Substitutions in a nanobody designed against a Brucella ArsR/SmtB family transcription factor

Target, the Brucella ArsR/SmtB family transcription factor: MKHYVPNRPIINELSQKLNALANPNRLSIIAHLNNGEMTVGTLADAVGLGQSALSQHLLKMKIIGLVQARKKGQLRFYSLTDELSNSLIGSAVVSELKRRHTIR

Starting nanobody, numbered sequentially rather than by an antibody scheme: QVQLQESGGGLVQAGGSLRLSCAASAALSDDYIVGWYRQAPGKERAAAAAAYGGRPINAADSVKGRFTISRDNAKNTVYLQMNSLKPEDTAVYYCAAFNLRDDDNFYWGQGTQVTVSS

Folding the sequences together gives this model.
Amino acid sequence: MKHYVPNRPIINELSQKLNALANPNRLSIIAHLNNGEMTVGTLADAVGLGQSALSQHLLKMKIIGLVQARKKGQLRFYSLTDELSNSLIGSAVVSELKRRHTIR
Amino acid sequence: QVQLQESGGGLVQAGGSLRLSCAASAALSDDYIVGWYRQAPGKERAAAAAAYGGRPINAADSVKGRFTISRDNAKNTVYLQMNSLKPEDTAVYYCAAFNLRDDDNFYWGQGTQVTVSS
């Protein structure tokens, strides 16, 4: 069987996932959401972004499958997707962020 | 800067099909995510379908199997093929594009109305 080199679509897909994670604001968002879901306002304060700028990142992350949203009354809560948490690359990123947080 | 212009909206009967076009003023590299968003009266704008480098990456549950996104790089155009249309698909449809670099914002079209009658 042909197992020597992944084909171009597989390589492109992996590159796209890495590009999605290669952003300081998105990594900060991931680090905060790893502790549980948050509203846009609370997350904006935690990450140090204006709500408009945060909303742009969240929309991008939602479209590419890193985060998900749910409504509860008038509030919108964001959380990490199972897809991110269960992927090898996503799990590694989350674990590395958690490891660095606990280092003193 | 990239300008996006939607076309192809209109009135269609339930069960019908419609193809929306989104013409970009410049070539979009493969690291652009291009998507279609819709906003029904009184509702928030929501993603319908998106593609990354021409590959579909996201579709709302309500349109899965019915809407197909595609891209023609020679024409700098992204298409949304909408089949089996339902009255609840009635909305203004917007094309949007972005890449994953920190300093880029979304580029939005002006929208095109789709109305599905029963």

All structures and binding effects described here were computed, not measured.

Trial 1. The binder received I57A in CDR2 and F98Y in CDR3. I57 had rested against target I64, and F98 against target K60 and I63. With these substitutions, binding would probably be compromised, and the starting design remained the parent sequence. The variant could not be placed reliably on the target. Shortening one side chain and adding a hydroxyl to the other may have weakened the packing on the target's isoleucines.

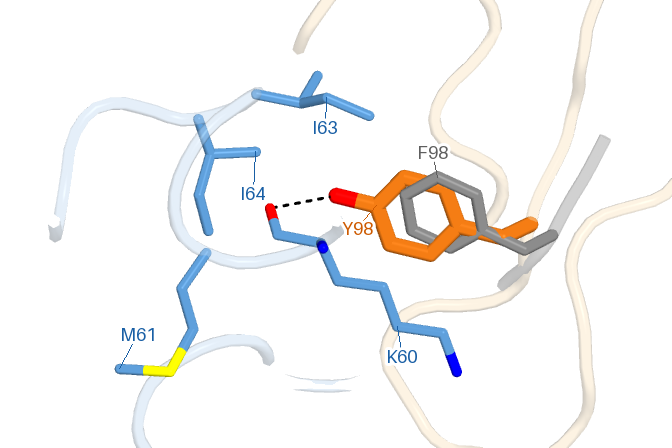
F98Y beside target K60, M61, I63 and I64, with the old side chain gray, the new one orange and target residues blue. Only one of the repeated predictions is pictured each time, with dashes for its possible hydrogen bonds; the text counts only contacts that most of the models share.

Trial 2. D30E altered a CDR1 residue with no consistent target contact, while F98R replaced the ring lying on target K60 and I63. The variant showed a large predicted loss of affinity and was set aside. Its binding position was uncertain. Arginine would have brought a positive charge next to the target's lysine and isoleucine, plausibly a poor match for both.

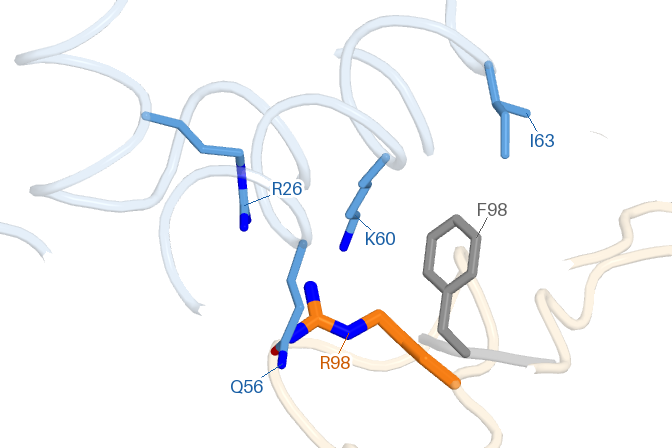
F98R with target R26, Q56, K60 and I63.

Trial 3. R55H and L100E were made together. In CDR2, R55 had touched target E13 and hydrogen-bonded to Q16. In CDR3, L100 had packed against target N19, A20 and R26, with its backbone hydrogen-bonded to R26. The modelled complex appeared about as stable as that of the parent sequence, which was kept. H55 met target P9 and hydrogen-bonded to N12, while E100 stayed against N19 and A20 and formed a salt bridge with R26. These new interactions, with added framework contacts, may simply have offset those given up.

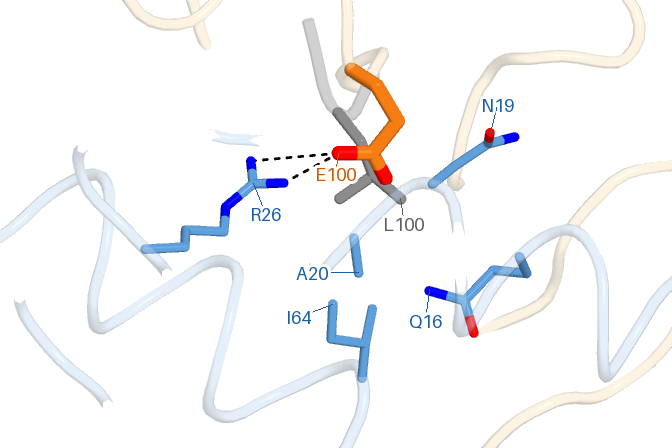
L100E with target Q16, N19, A20, R26 and I64.

Trial 4. This trial combined A50T, at a CDR2 residue that grazed target I63, with F98I, at the ring against target K60 and I63. The result was a looser predicted binder, and it was dropped. No dependable binding arrangement emerged. Isoleucine is hydrophobic but lacks a flat face, so shape may have mattered at position 98, although the larger threonine could also have crowded I63.

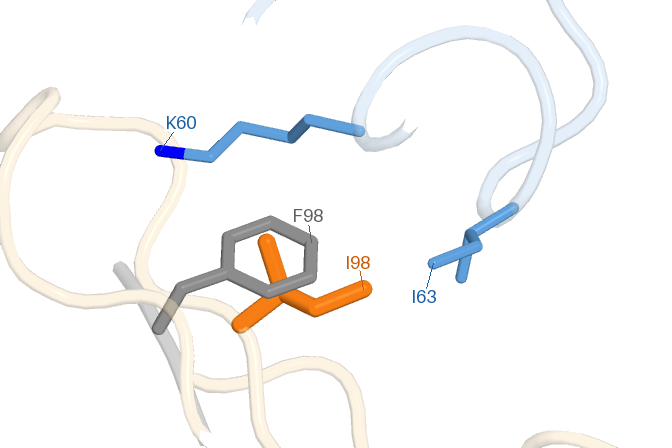
F98I with target K60 and I63.

Trial 5. Y52H replaced a CDR2 ring that lay against target Q16, and R101Y replaced a CDR3 residue without a lasting target contact. Binding would probably be weakened by this pair, so the parent sequence stood. The prediction did not settle on a trustworthy complex, leaving no contacts to explain the loss.

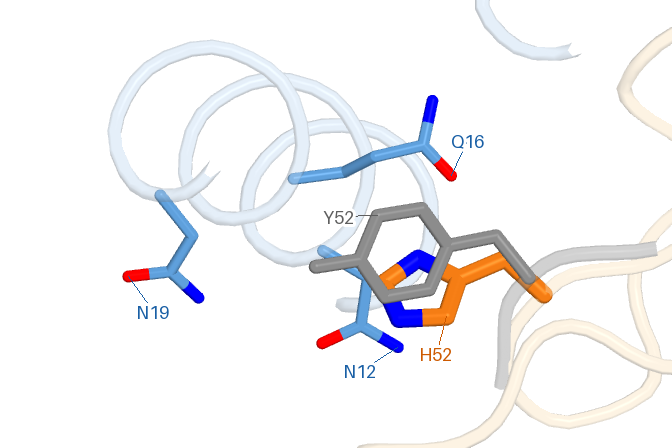
Y52H with target N12, Q16 and N19.

Trial 6. N58Y in CDR2 was paired with N105G in CDR3. N58 had hydrogen-bonded to the backbone of target I63, whereas N105 had made no regular contact. The variant showed a large predicted gain in affinity and became the parent sequence. Y58 packed against target K62 and I63, and G105 lay lightly against Q56 and K60. Binder Y52 also reached target N12, and binder L100 reached Q16. A ring covering the nonpolar parts of lysine and isoleucine was plausibly worth more than the old hydrogen bond, though glycine may also have helped CDR3 settle.

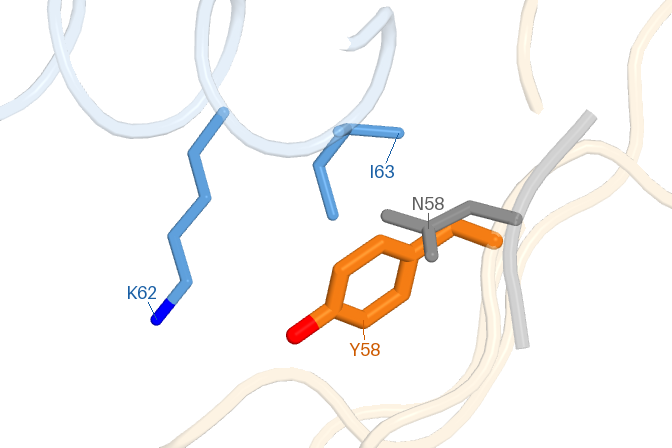
N58Y with target K62 and I63.

Trial 7. The next substitutions were Y52R and N99T. Y52 had packed against target N12 and Q16, and N99, in CDR3, had hydrogen-bonded through its backbone to target K60. Carrying both, the modelled complex appeared more stable, and this variant became the parent sequence. T99 kept the backbone bond, while R52 only brushed target N12, E13 and Q16. The contacts offered no clear reason for the gain, but suggested that close packing at position 52 was dispensable.

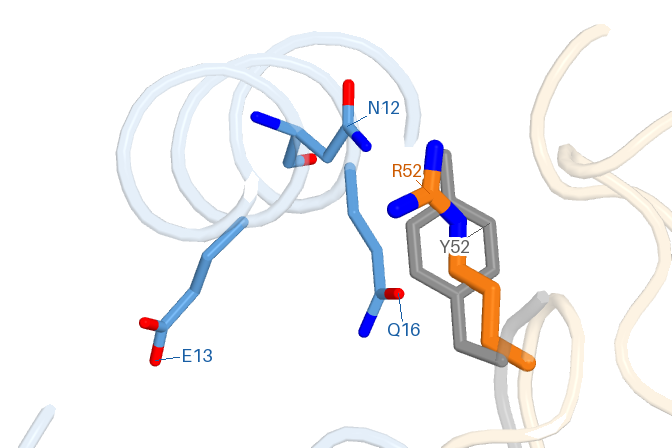
Y52R with target N12, E13 and Q16.

Trial 8. R52Q was tested with L100P. R52 had skimmed target N12, E13 and Q16, while L100 had packed against target Q16, N19, A20 and I64 and made a backbone hydrogen bond to R26. The resulting binder was predicted to be far looser and was discarded. Its placement on the target was unresolved. Proline restricts the backbone and lacks an amide hydrogen, so it may have distorted a closely engaged part of CDR3.

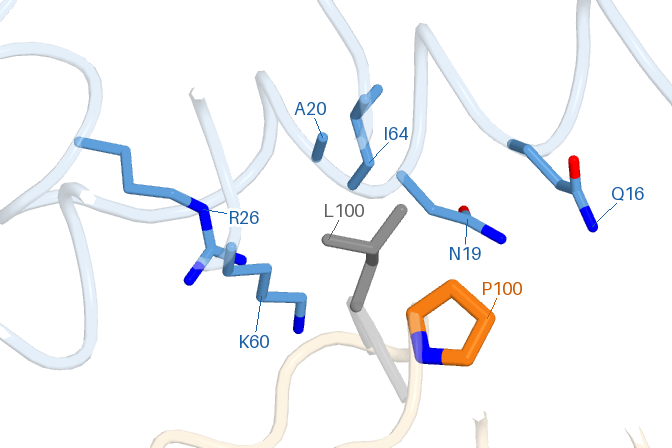
L100P with target Q16, N19, A20, R26, K60 and I64.

Trial 9. R52G and F98G removed two side chains, one in light contact with target N12, E13 and Q16, the other packed on target K60 and I63. Binding would probably be severely compromised, and the parent sequence was retained. G52 only grazed Q16, G98 made no persistent contact, and binder F106 lost its packing on target Q56. New contacts from binder I33, L100 and D102 did not appear to compensate. The space vacated by the ring was a likely cause, though two glycines could also have loosened the loops.

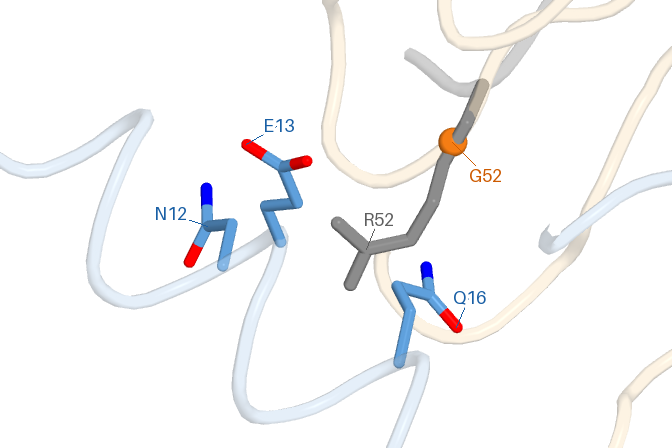
R52G with target N12, E13 and Q16.

Trial 10. F98Y was combined with D104N, also in CDR3. F98 had lain on target K60 and I63, and the backbone of D104 had hydrogen-bonded to K60. The variant showed a predicted loss of affinity and was not kept. Both interactions survived, and Y98 even added a hydrogen bond to the backbone of K60. The cost of burying a hydroxyl, or the removal of a negative charge near the lysine, may have outweighed that bond.

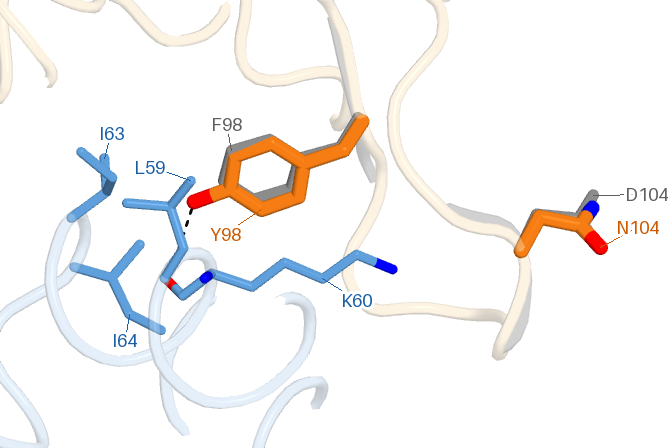
F98Y and D104N with target L59, K60, I63 and I64.

Trial 11. L100E was paired with R101S. L100 had contacted target Q16, N19, A20, I64 and, through its backbone, R26, while R101 now rested on target N19. Carrying these substitutions, the complex was predicted to be much less stable, and the parent sequence was unchanged. No reliable structure of the complex resulted. Because L100E had been tolerated in trial 3, glutamate alone was not a sufficient explanation. The loss of R101, or the substitutions adopted since then, may have made the difference.

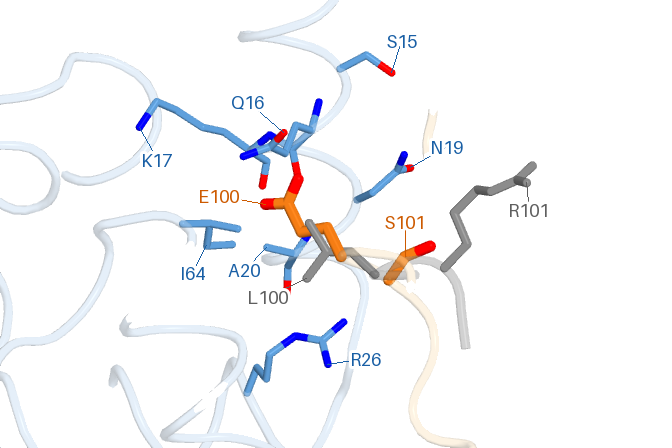
L100E and R101S laid onto the earlier design's pose, with target S15, Q16, K17, N19, A20, R26 and I64.

Trial 12. R52N was made with L100F. R52 had lightly touched target N12, E13 and Q16, and L100 had sat against target Q16, N19, A20 and I64 with a backbone bond to R26. This produced a tighter predicted binder, which became the parent sequence. N52 remained peripheral, but F100 spanned target Q16, N19, A20, R26, K60 and I64, and its backbone bonded to Q16. Binder D31 gained a backbone bond to Q16 and binder D103 a salt bridge with R26, while T99 lost its bond to K60. The larger ring probably filled the space between these target residues better, although its effect was not isolated.

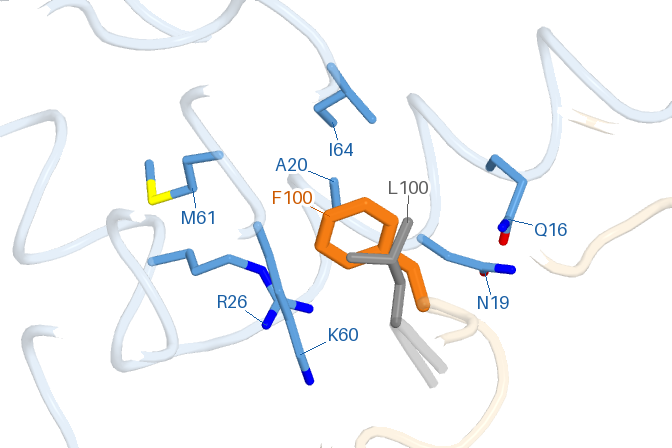
L100F with target Q16, N19, A20, R26, K60, M61 and I64.

Trial 13. N52F and T99D were introduced together. N52 had only skirted target E13 and Q16, and T99 by now hydrogen-bonded to Q16. With this pair, binding would probably be impaired, so neither was carried forward. F52 packed on target N12, E13 and Q16, and D99 kept the hydrogen bond. However, binder D103 lost its hydrogen bond to target N23 and its salt bridge with R26. Another negative charge in an already acidic CDR3 may have shifted the loop, at a cost that the extra packing did not repay.

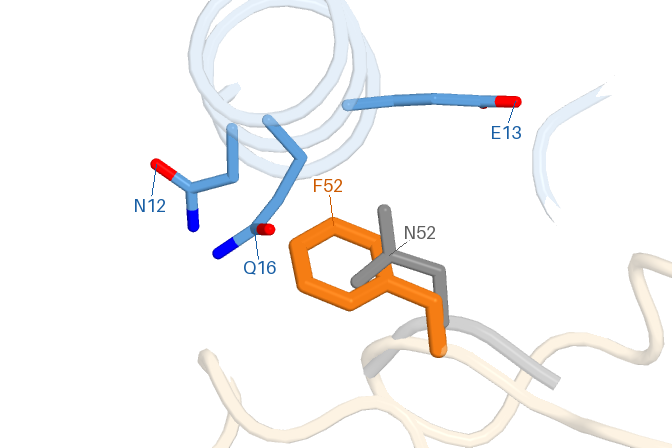
N52F with target N12, E13 and Q16.

Trial 14. F98Y and F106H altered two CDR3 rings. F98 had covered target K60 and I63, and F106 had covered target Q56, L59 and K60. The predicted affinity fell sharply, and the variant was set aside. Both new residues packed only on K60, to which H106 also hydrogen-bonded. The more polar rings had given up contact with L59 and I63, suggesting that a hydrogen bond was a poor exchange for nonpolar packing here.

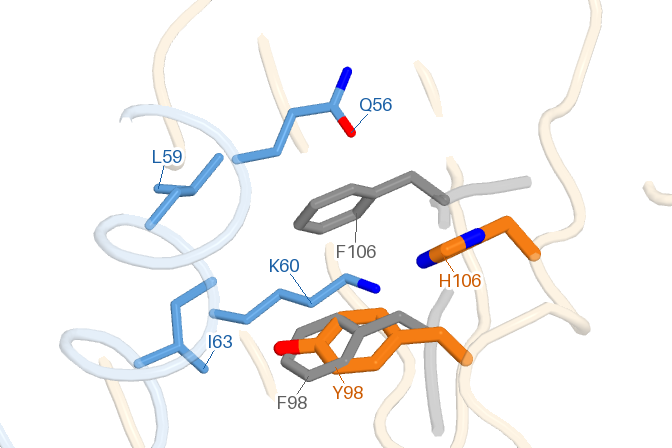
F106H and F98Y with target Q56, L59, K60 and I63.

Trial 15. Y58W and R101W placed tryptophans where Y58 had packed on target K62 and I63 and R101 had grazed target Q16 and N19. The modelled complex appeared less stable than that of the parent sequence, which was retained. W58 kept the same partners and W101 packed on N19, but binder I57 lost contact with I63, and binder F100 lost both its packing and its backbone bond with Q16. The bulkier rings may have displaced their neighbours.

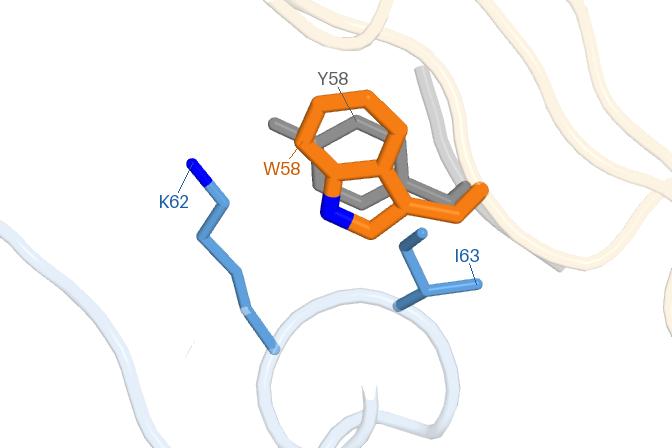
Y58W with target K62 and I63.

Trial 16. R55Q was combined with T99I. R55 had formed a salt bridge with target E13, and T99 a hydrogen bond with target Q16. The resulting binder was predicted to be looser and was not adopted. Q55 packed on target P9 instead, I99 had no stable contact, and the backbone bond from binder F100 to Q16 disappeared. Binder I33 and N52 picked up contacts with Q16, but these seemingly did not replace the lost polar interactions.

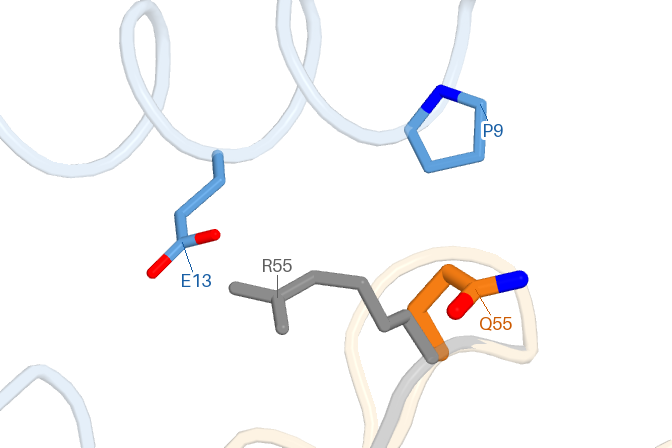
R55Q with target P9 and E13.

The best design overall was that of trial 12. It differed from the start by Y52N, N58Y, N99T, L100F and N105G, had a confidently modelled interface, and was predicted to bind far better.

Final nanobody: QVQLQESGGGLVQAGGSLRLSCAASAALSDDYIVGWYRQAPGKERAAAAAANGGRPIYAADSVKGRFTISRDNAKNTVYLQMNSLKPEDTAVYYCAAFTFRDDDGFYWGQGTQVTVSS

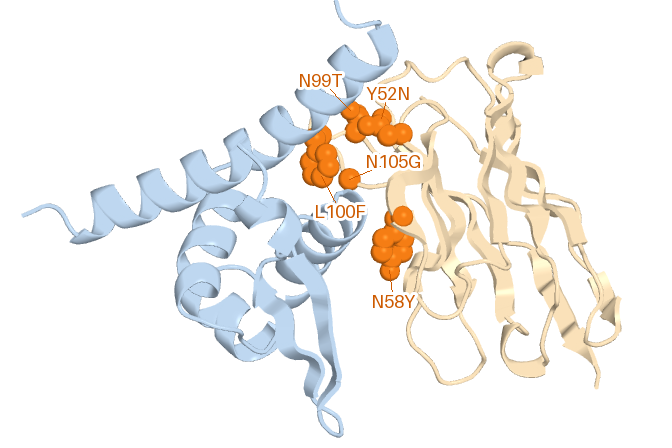
The whole final complex, with the target pale blue, the binder pale orange and the side chains that differ from the start shown as orange spheres.

Since every trial changed two residues, preferences at single positions remained inferences. The predictions favored aromatic packing on the target's helical stretch from Q56 to I64: binder F106 on Q56, L59 and K60, F98 on K60 and I63, and Y58 on K62 and I63, supported by Y37, A50 and I57. They also favored phenylalanine at binder position 100, bridging that stretch to target Q16, N19, A20 and R26. Around these rings, the preferred design matched polar groups to the target, with binder R55 at E13, T99 and the backbones of D31 and F100 at Q16, and D103 at N23 and R26. Binder position 52 needed no close packing, and glycine was accommodated at 105.

The predictions disfavored every variant that replaced F98, even with tyrosine. They also weighed against variants with histidine at 106, proline at 100, tryptophans at 58 and 101, or aspartate or isoleucine at 99. Overall, they favored well-fitted rings on the target's nonpolar surfaces, and added bulk or hydrogen bonds only where the surrounding contacts were preserved.